Biochemist: The target is a pyridoxamine 5'-phosphate oxidase N-terminal domain-containing protein from Solirubrobacter, possibly just one domain of it: MTSLRDLADESFVSLTTFRRSGEGVPTTVWVTADPDGDGLVVMTIDGSGKVKRVRGNPRVTLRPCGRLGKVDDDAPTVEATARVGAFTDRIEQAFKDAYGAEYHVIRGVERLTSDKQRVALHLTAA

The starting binder is a nanobody: QVQLQESGGGLVQAGGSLRLSCAASGNTYSIKKLGWYRQAPGKEREFVAAISRRGYTEYADSVKGRFTISRDNAKNTVYLQMNSLKPEDTAVYYCASILGAYWGQGTQVTVSS

Predicted structure:
């Protein structure tokens, strides 16, 4: 059985956030172990759809996925609760430690696609 | 601070098999997913297969069913078992982290008809 914390070992995770209608919206995210708790943290951009949805409904699900977001039919689904928080220096260091030099690739992609502020989603087991 | 070392390449007849190895050393905790890319002469580098630390695999469509990626976490080594090889599999095969920050030197695989 896959726990929430086990997903810290994945490079990519499919995060499903929910509209008020109940419709699930999957997005591909980068994750690591939350330095401030027992769960995971996601690096994302303030004002994104996933952040807006989490503020309205903190229930999320997570599945491991490939580099293009593909989720295998038999991939586990993990239930979690998300809250939006600041992208602190401590969280940035956790991503640097977890991704090593690949963190620079992540930052380069982010800069090419957005000039908005980073935020964190803190995920705890449901 | 991470080094990737490939081995196992060579010349093989069509229909044959080879097993490539990629040994990782250094700060290996910073590599969540390792994989294989290949580049044939005059072509762009293409993804072949990758495996995460927990064993989650992904494959390019062109190699599904013929290639199997595996890892031995105790040895920090990833393997690519290549079966039913075709001349079109001829390329330099590179071990790499999935986001491309770390690359090995490459190993030549040549499949003759």
């Amino acid at each position: 059985m896959t726990s929430l914390r086990d997903l810290a070992d994945e490079s990519f995770v499919s995060l499903t956030t929910f509209r008020r209608s109940g419709e699930g919206v999957p997005t591909t995210v980068w994750v690591t172990a939350d330095p401030d708790g027992d769960g995971l943290v996601v690096m994302t951009i303030d004002g994104s759809g996933k952040v807006k949805r989490v503020r309205g409904n903190p229930r999320v699900t997570l599945r491991p996925c490939g580099r293009l977001g593909k989720v295998d039919d038999d991939a586990p689904t993990v239930e979690a609760t998300a809250r939006v928080g600041a992208f602190t220096d401590r969280i940035e260091q956790a991503f640097k430690d977890a991704y090593g030099a690949e963190y620079h690739v992540i930052r380069g992609v982010e800069r090419l696609t957005s000039d908005k502020q980073r935020v964190a989603l803190h995920l705890t087991a449901a | 601070q991470v080094q990737l070392q490939e081995s196992g390449g060579g010349l093989v007849q069509a229909g044959g098999s080879l097993r490539l190895s990629c040994a990782a050393s250094g700060n290996t905790y910073s590599i969540k997913k390792l994989g294989w890319y290949r580049q044939a002469p005059g072509k762009e580098r293409e993804f072949v297969a990758a495996i995460s630390r927990r064993g989650y695999t992904e494959y390019a469509d062109s190699v599904k069913g013929r290639f199997t990626i595996s890892r031995d976490n105790a040895k920090n080594t990833v393997y690519l078992q290549m079966n039913s090889l075709k001349p079109e599999d001829t390329a330099v095969y590179y071990c790499a982290s999935i986001l491309g920050a770390y690359w090995g030197q490459g190993t030549q695989v040549t499949v003759s008809s």

How does it sit, numbering each chain sequentially rather than by an antibody scheme?

Structural biologist: Every structure and outcome here reflects a computed view of the interface, with nothing measured at the bench. In CDR1, Lys32 hydrogen-bonds to the target's Tyr99 and the backbone of its Ala8, Glu10 and Val31. CDR2 runs from the target's acidic Asp6, Asp9 and Glu10 to its loop spanning Cys65 to Asp72. CDR3 lies against the target's Phe12 and the helix carrying Glu102, Val105 and Ile106.

Biochemist: With that as our reference, the first candidate is Lys33Tyr+Glu58Gly. Lys33 grazes the target's Ser11, Cys65 and Gly66, while Glu58 rests on its Gly66 and hydrogen-bonds to its Arg67 backbone. Is affinity likely to rise or fall?

Structural biologist: Likely to fall sharply, and no reliable pose emerges. Tyrosine may be too bulky there, and glycine removes Glu58's contacts, but either mutation could be responsible.

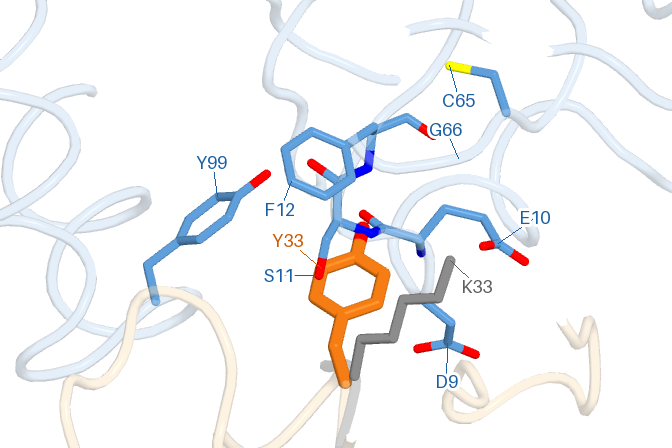
Lys33Tyr overlaid on the reference pose near the target's Ser11, Cys65 and Gly66, with the old side chain gray, the new one orange and target residues blue. Dashes in these pictures mark polar contacts in a single prediction; some don't hold up in repeat predictions, and the text doesn't count them.

Biochemist: Take Arg54Lys+Leu99Arg. Arg54 forms a salt bridge with the target's Asp6, and Leu99 nestles against its Phe12, Glu102, Val105 and Ile106. What happens to engagement?

Structural biologist: Probably much weaker engagement, with no trustworthy placement. Lysine keeps the charge at 54, so I suspect the arginine, which would bring a charge into a largely hydrophobic patch.

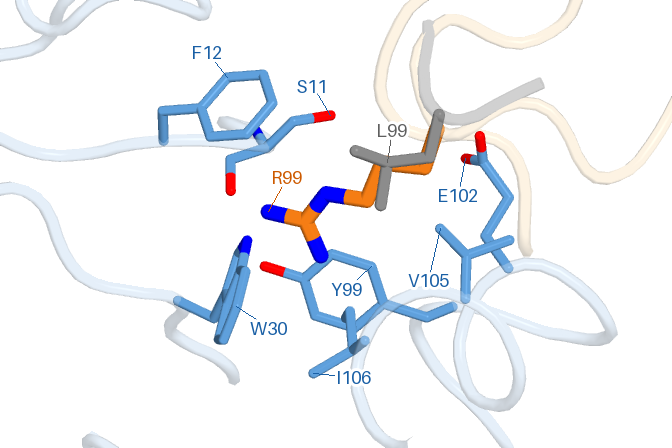
Leu99Arg overlaid on the reference pose among the target's Phe12, Trp30, Val105 and Ile106.

Biochemist: Lys33Gly+Arg54Gly removes both the lysine brushing the target's Ser11 and the arginine paired with its Asp6. Would that make the binder better?

Structural biologist: Probably yes, by a wide margin, and it becomes the reference. Gly54 makes a backbone-to-backbone hydrogen bond with the target's Asp9. The binder's Tyr56 gains a bond to the target's Asp72 backbone, and Lys32 trades a bond to the target's Glu10 for one to its Ser11. Shedding long side chains may let the loops settle closer, though the credit is shared.

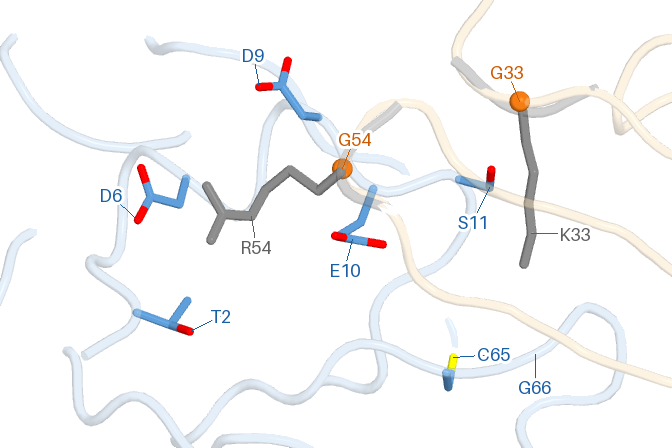
Arg54Gly and Lys33Gly beside the target's Asp6, Asp9, Glu10 and Ser11.

Biochemist: In Glu58Ser+Ser97Asp, Glu58 bonds to the target's Arg67 backbone and Ser97 to its Glu102. Does this gain or lose affinity against the new reference?

Structural biologist: It is predicted to lose heavily, and its pose is uncertain. Aspartate would face a like charge in Glu102, and serine may be too short to reach Arg67.

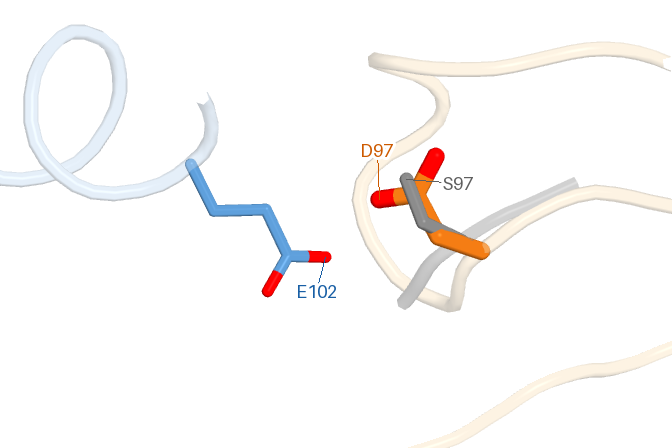
Ser97Asp next to the target's Glu102.

Biochemist: Now Gly33Tyr+Gly54Arg. Gly33 only skims the target's Ser11, and Gly54 has that backbone bond to its Asp9. Which way is affinity likely to go?

Structural biologist: Likely far down, with no dependable pose. Both candidates with Tyr33 fare this way, which suggests limited room there, although neither changes it alone.

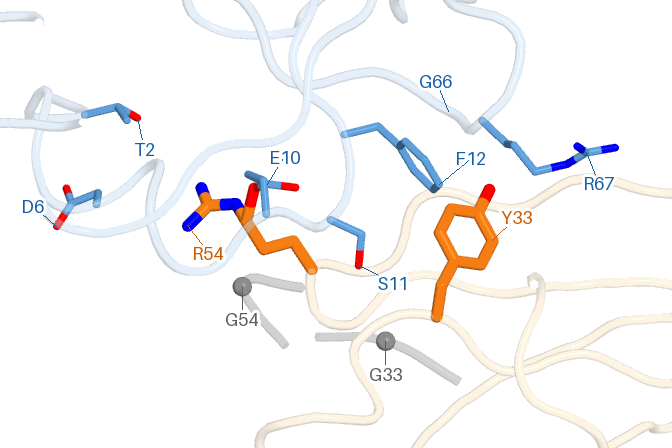
Gly54Arg and Gly33Tyr near the target's Asp6, Glu10, Ser11 and Phe12.

Biochemist: What does Ser97Asp+Leu99Lys do to engagement? Ser97 bonds to the target's Glu102, and Leu99's patch on the target now includes Trp30.

Structural biologist: Probably weakens it greatly; the binder finds no convincing position. Acid beside acid and lysine among nonpolar side chains are both plausible causes.

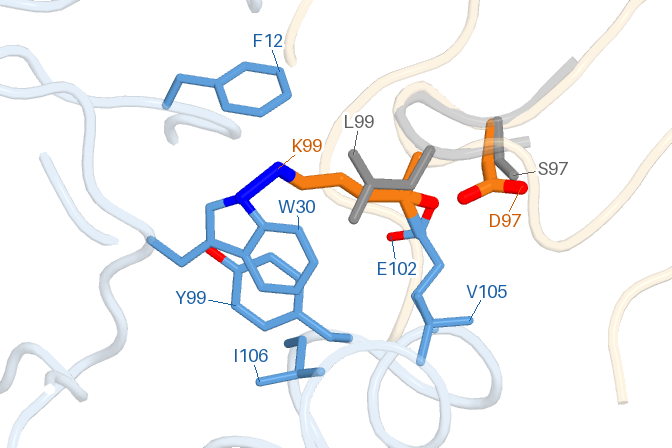
Leu99Lys and Ser97Asp by the target's Phe12, Trp30, Glu102 and Ile106.

Biochemist: Consider Ser30Thr+Ser52Glu. Ser30 lightly touches the target from Asp97 to Gly100, and Ser52 hydrogen-bonds to its Glu10. Would this be an improvement?

Structural biologist: Probably not; it looks unchanged, so the reference stays. Thr30 leans on the target's Gly100. Glu52 hydrogen-bonds to the target's Ser11 but sits near the negative Glu10, and Tyr56 loses its bond to the target's Asp72 backbone. Gains and costs may cancel.

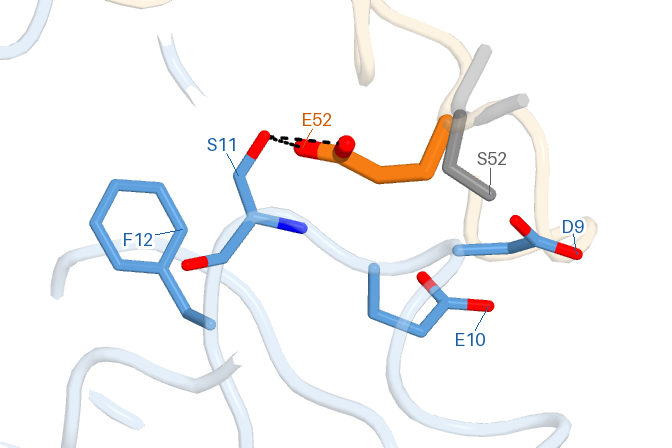
Ser52Glu beside the target's Glu10 and Ser11.

Biochemist: Next is Tyr56Arg+Ser97Arg. Tyr56 lies on the target's Pro64 and Cys65 and bonds to its Asp72, while Ser97 bonds to its Glu102. Is affinity gained or lost?

Structural biologist: Lost, by the prediction. Arg56 forms a salt bridge with Asp72, but the tyrosine's backbone-directed bond is gone. Arg97 touches Glu102 yet bonds to the target's Tyr99 backbone instead, and the binder's Lys32 loses its bond to that tyrosine. Complementary charge apparently cannot make up for the disturbed hydrogen bonds.

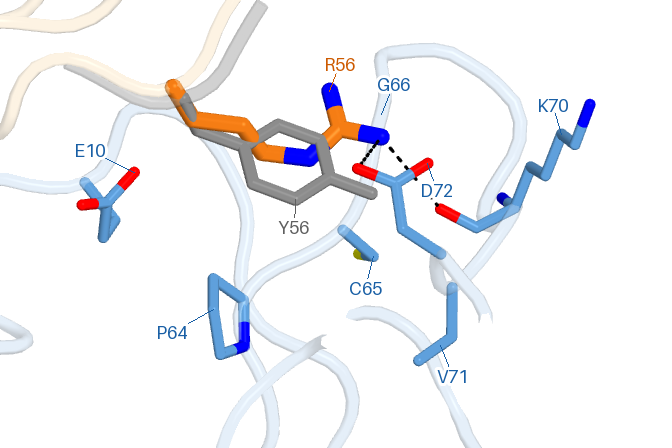
Tyr56Arg near the target's Pro64, Cys65 and Asp72.

Biochemist: How do you assess affinity for Ser52Val+Tyr102Pro? Ser52 bonds to the target's Glu10, and the binder's Tyr102 to the backbone of the target's Ala101.

Structural biologist: Likely a large loss, without a credible pose. Valine offers no side-chain hydrogen bond, and proline could distort the end of CDR3.

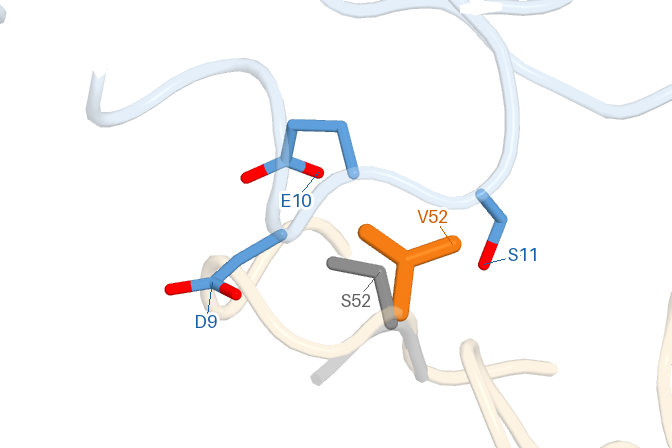
Ser52Val overlaid on the reference pose by the target's Asp9, Glu10 and Ser11.

Biochemist: And engagement with Gly54Ala+Tyr56Ile? Gly54 pairs with the target's Asp9 backbone, and Tyr56 contacts its Pro64, Cys65 and Asp72.

Structural biologist: Probably far weaker, and the placement is unreliable. Isoleucine lacks both the flat ring and the hydroxyl, and even a methyl at 54 might hinder the loop's approach.

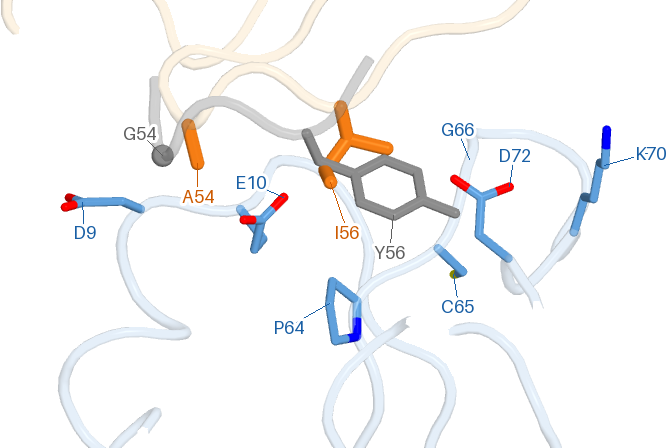
Tyr56Ile and Gly54Ala near the target's Asp9, Pro64, Cys65 and Asp72.

Biochemist: Would Gly54Arg+Ile98Leu help? Gly54 has its bond to the target's Asp9, and Ile98 touches the target's Ser11 and Phe12, with a backbone bond to its Glu102.

Structural biologist: Probably not; it looks worse. Arg54 forms salt bridges with the target's Asp6 and Glu10 but loses the backbone bond, and Leu98 keeps only Phe12. Those ion pairs may be worth less than the close fit they replace.

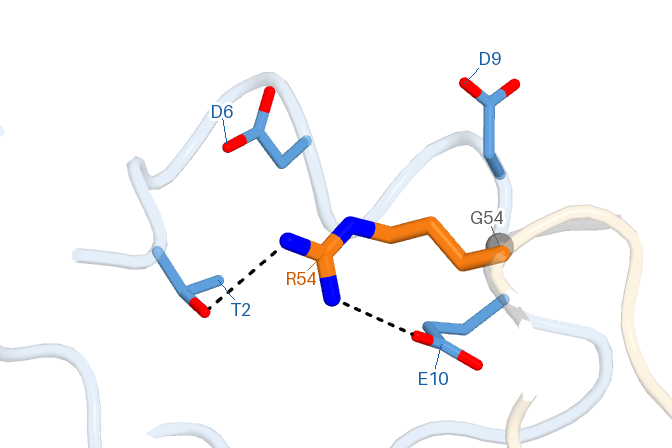
Gly54Arg among the target's Thr2, Asp6, Asp9 and Glu10.

Biochemist: Then Ala101Val+Tyr102His. The binder's Ala101 rests on the target's Ala101 and Glu102, and its Tyr102 bonds to the target's Ala101 backbone. Does affinity go up or down?

Structural biologist: Up, in the prediction, so this becomes the reference. Val101 lies against the target's Glu102, while His102 hardly reaches the target's Ala101. The contacts don't explain the gain.

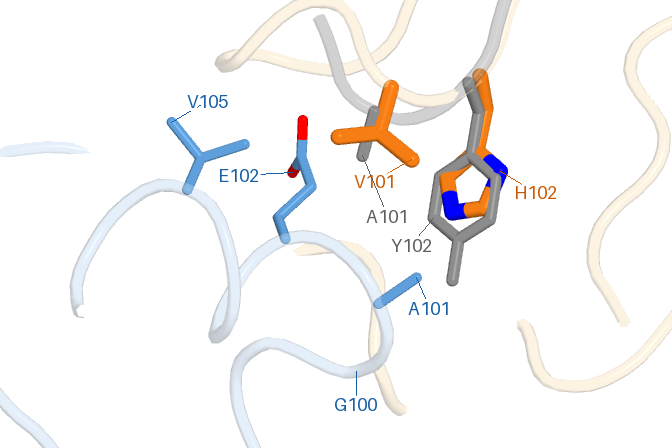
Ala101Val and Tyr102His beside the target's Ala101, Glu102 and Val105.

Biochemist: In Tyr29Arg+Ile98Arg, Tyr29 just grazes the target's Ala98, and Ile98 sits on its Ser11 and Phe12. Is a gain or a loss of affinity likely?

Structural biologist: Likely a gain, and we carry both mutations forward. Arg29 remains peripheral. Arg98 stays on Phe12 and adds a hydrogen bond from its backbone to the target's Arg67, although the binder's Phe47 loses contact there. Arginine's long stem can pack much like a hydrophobic residue, which may help, but neither mutation is tested alone.

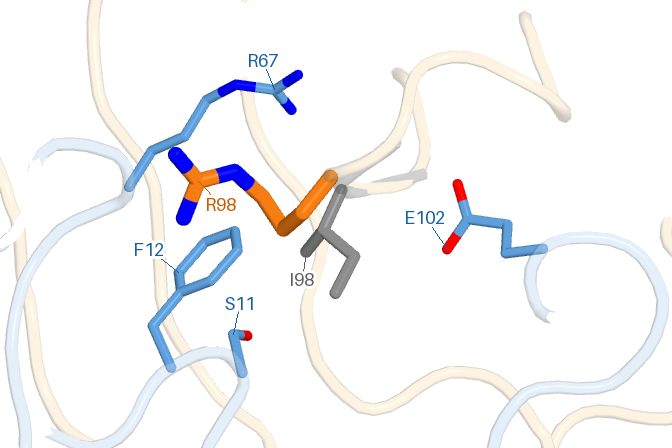
Ile98Arg near the target's Phe12, Arg67 and Glu102.

Biochemist: What follows for engagement from Lys32Arg+Gly33Thr? Lys32 bonds to the target's Ala8, Ser11, Val31 and Tyr99, and Gly33 skims its Ser11.

Structural biologist: Probably much weaker engagement. Arg32 adds bonds to the target's Glu10 backbone and Thr32, and Thr33 bonds to Ser11. Elsewhere, though, Arg53 loses its backbone bond to the target's Asp9, Glu58 its bond to Arg67, and Leu99 its contact with Trp30. The binder's Arg98 also ends up near Arg67's positive charge. Extra bulk in CDR1 may push the other loops out of place.

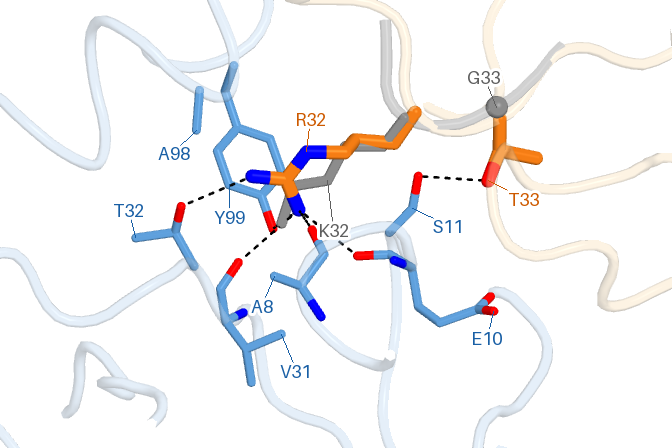
Lys32Arg and Gly33Thr among the target's Ala8, Ser11, Val31, Thr32 and Tyr99.

Biochemist: Would Arg29Ser+Gly54Arg improve things? Arg29 brushes the target's Ala98, and Gly54 bonds to its Asp9 backbone.

Structural biologist: Probably not; it looks worse. Ser29 is just as marginal. Arg54 keeps the backbone bond this time and adds a salt bridge to the target's Glu10, so the contacts leave the decline unexplained. Still, every candidate restoring Arg54 does worse, which points toward glycine there.

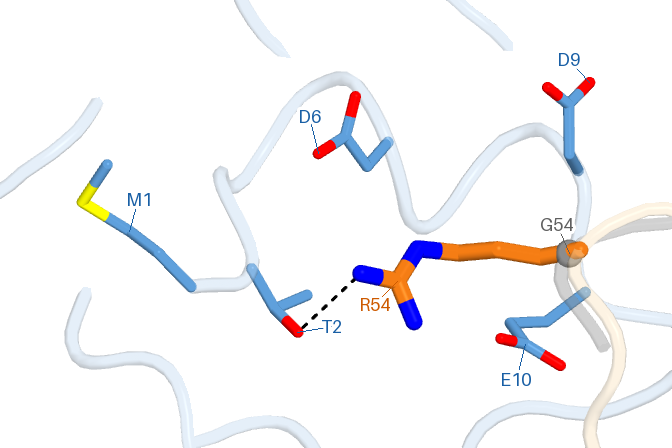
Gly54Arg by the target's Thr2, Asp6, Asp9 and Glu10.

Biochemist: Does Arg29His+Ser52Glu gain or lose affinity? Arg29 is at the edge of the target's Ala98, and Ser52 bonds to its Glu10.

Structural biologist: Neither; predicted affinity holds, and we keep the reference. His29 makes little contact. Glu52 again bonds to the target's Ser11 while sitting near Glu10, and the binder's Arg53 and Tyr56 lose bonds to the target's backbone. It looks like another even trade.

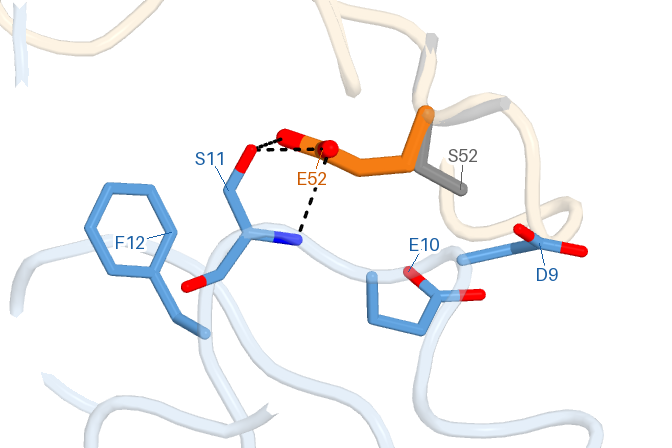
Ser52Glu near the target's Asp9, Glu10 and Ser11.

Biochemist: Take Ser97Ala+Leu99Gln. Ser97 bonds to the target's Glu102, and Leu99 lies against its Phe12, Trp30, Val105 and Ile106. Where is affinity likely to go?

Structural biologist: Likely steeply down, with no reliable pose. Alanine removes the hydroxyl, and glutamine would put a polar group in the hydrophobic patch, so both are suspect.

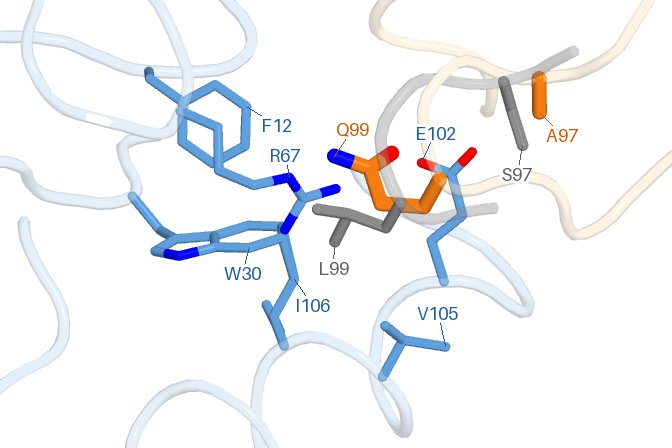
Leu99Gln and Ser97Ala by the target's Phe12, Trp30, Glu102 and Ile106.

Biochemist: Which design comes out best overall?

Structural biologist: The one carrying Tyr29Arg+Lys33Gly+Arg54Gly+Ile98Arg+Ala101Val+Tyr102His, which is predicted to be far better than the start and has a confidently modelled interface: QVQLQESGGGLVQAGGSLRLSCAASGNTRSIKGLGWYRQAPGKEREFVAAISRGGYTEYADSVKGRFTISRDNAKNTVYLQMNSLKPEDTAVYYCASRLGVHWGQGTQVTVSS

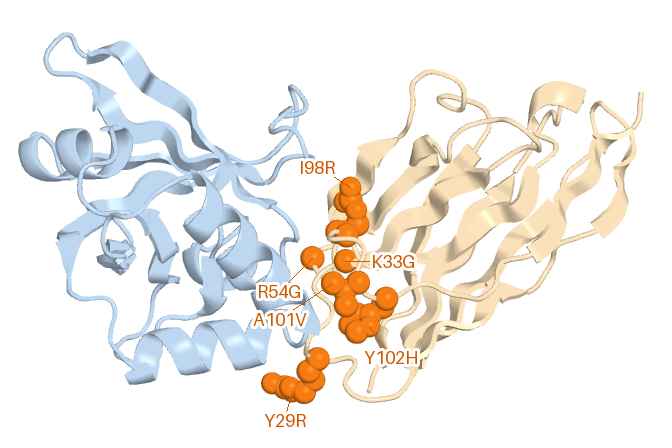
The final complex, with the target pale blue, the binder pale orange and side chains that differ from the start as orange spheres.

Biochemist: So what does this target want from a binder?

Structural biologist: The mutations come in pairs, so single-position rules are inferences. In CDR3, the predictions favor leucine at 99 against the target's Phe12, Trp30, Val105 and Ile106, with Ser97 and the neighboring backbone hydrogen-bonding to its Glu102. Arg98 and Val101 suit the flanks.

In CDR1 and CDR2, they favor Lys32 reaching the target's backbone and Tyr99, glycines at 33 and 54, and Arg53 paired with the target's Asp9. Position 52 appears to need a hydrogen-bonding side chain, either serine or glutamate. Tyr56 and Glu58 hold the target's stretch from Pro64 to Asp72, while positions 29 and 30 seem more forgiving.

They disfavor polar or charged residues at 99, replacing Ser97, and bulk at 33 or 54. Although the target offers several acidic residues, extra salt bridges to them do not by themselves raise predicted affinity; close fit and intact hydrogen bonds seem to matter more.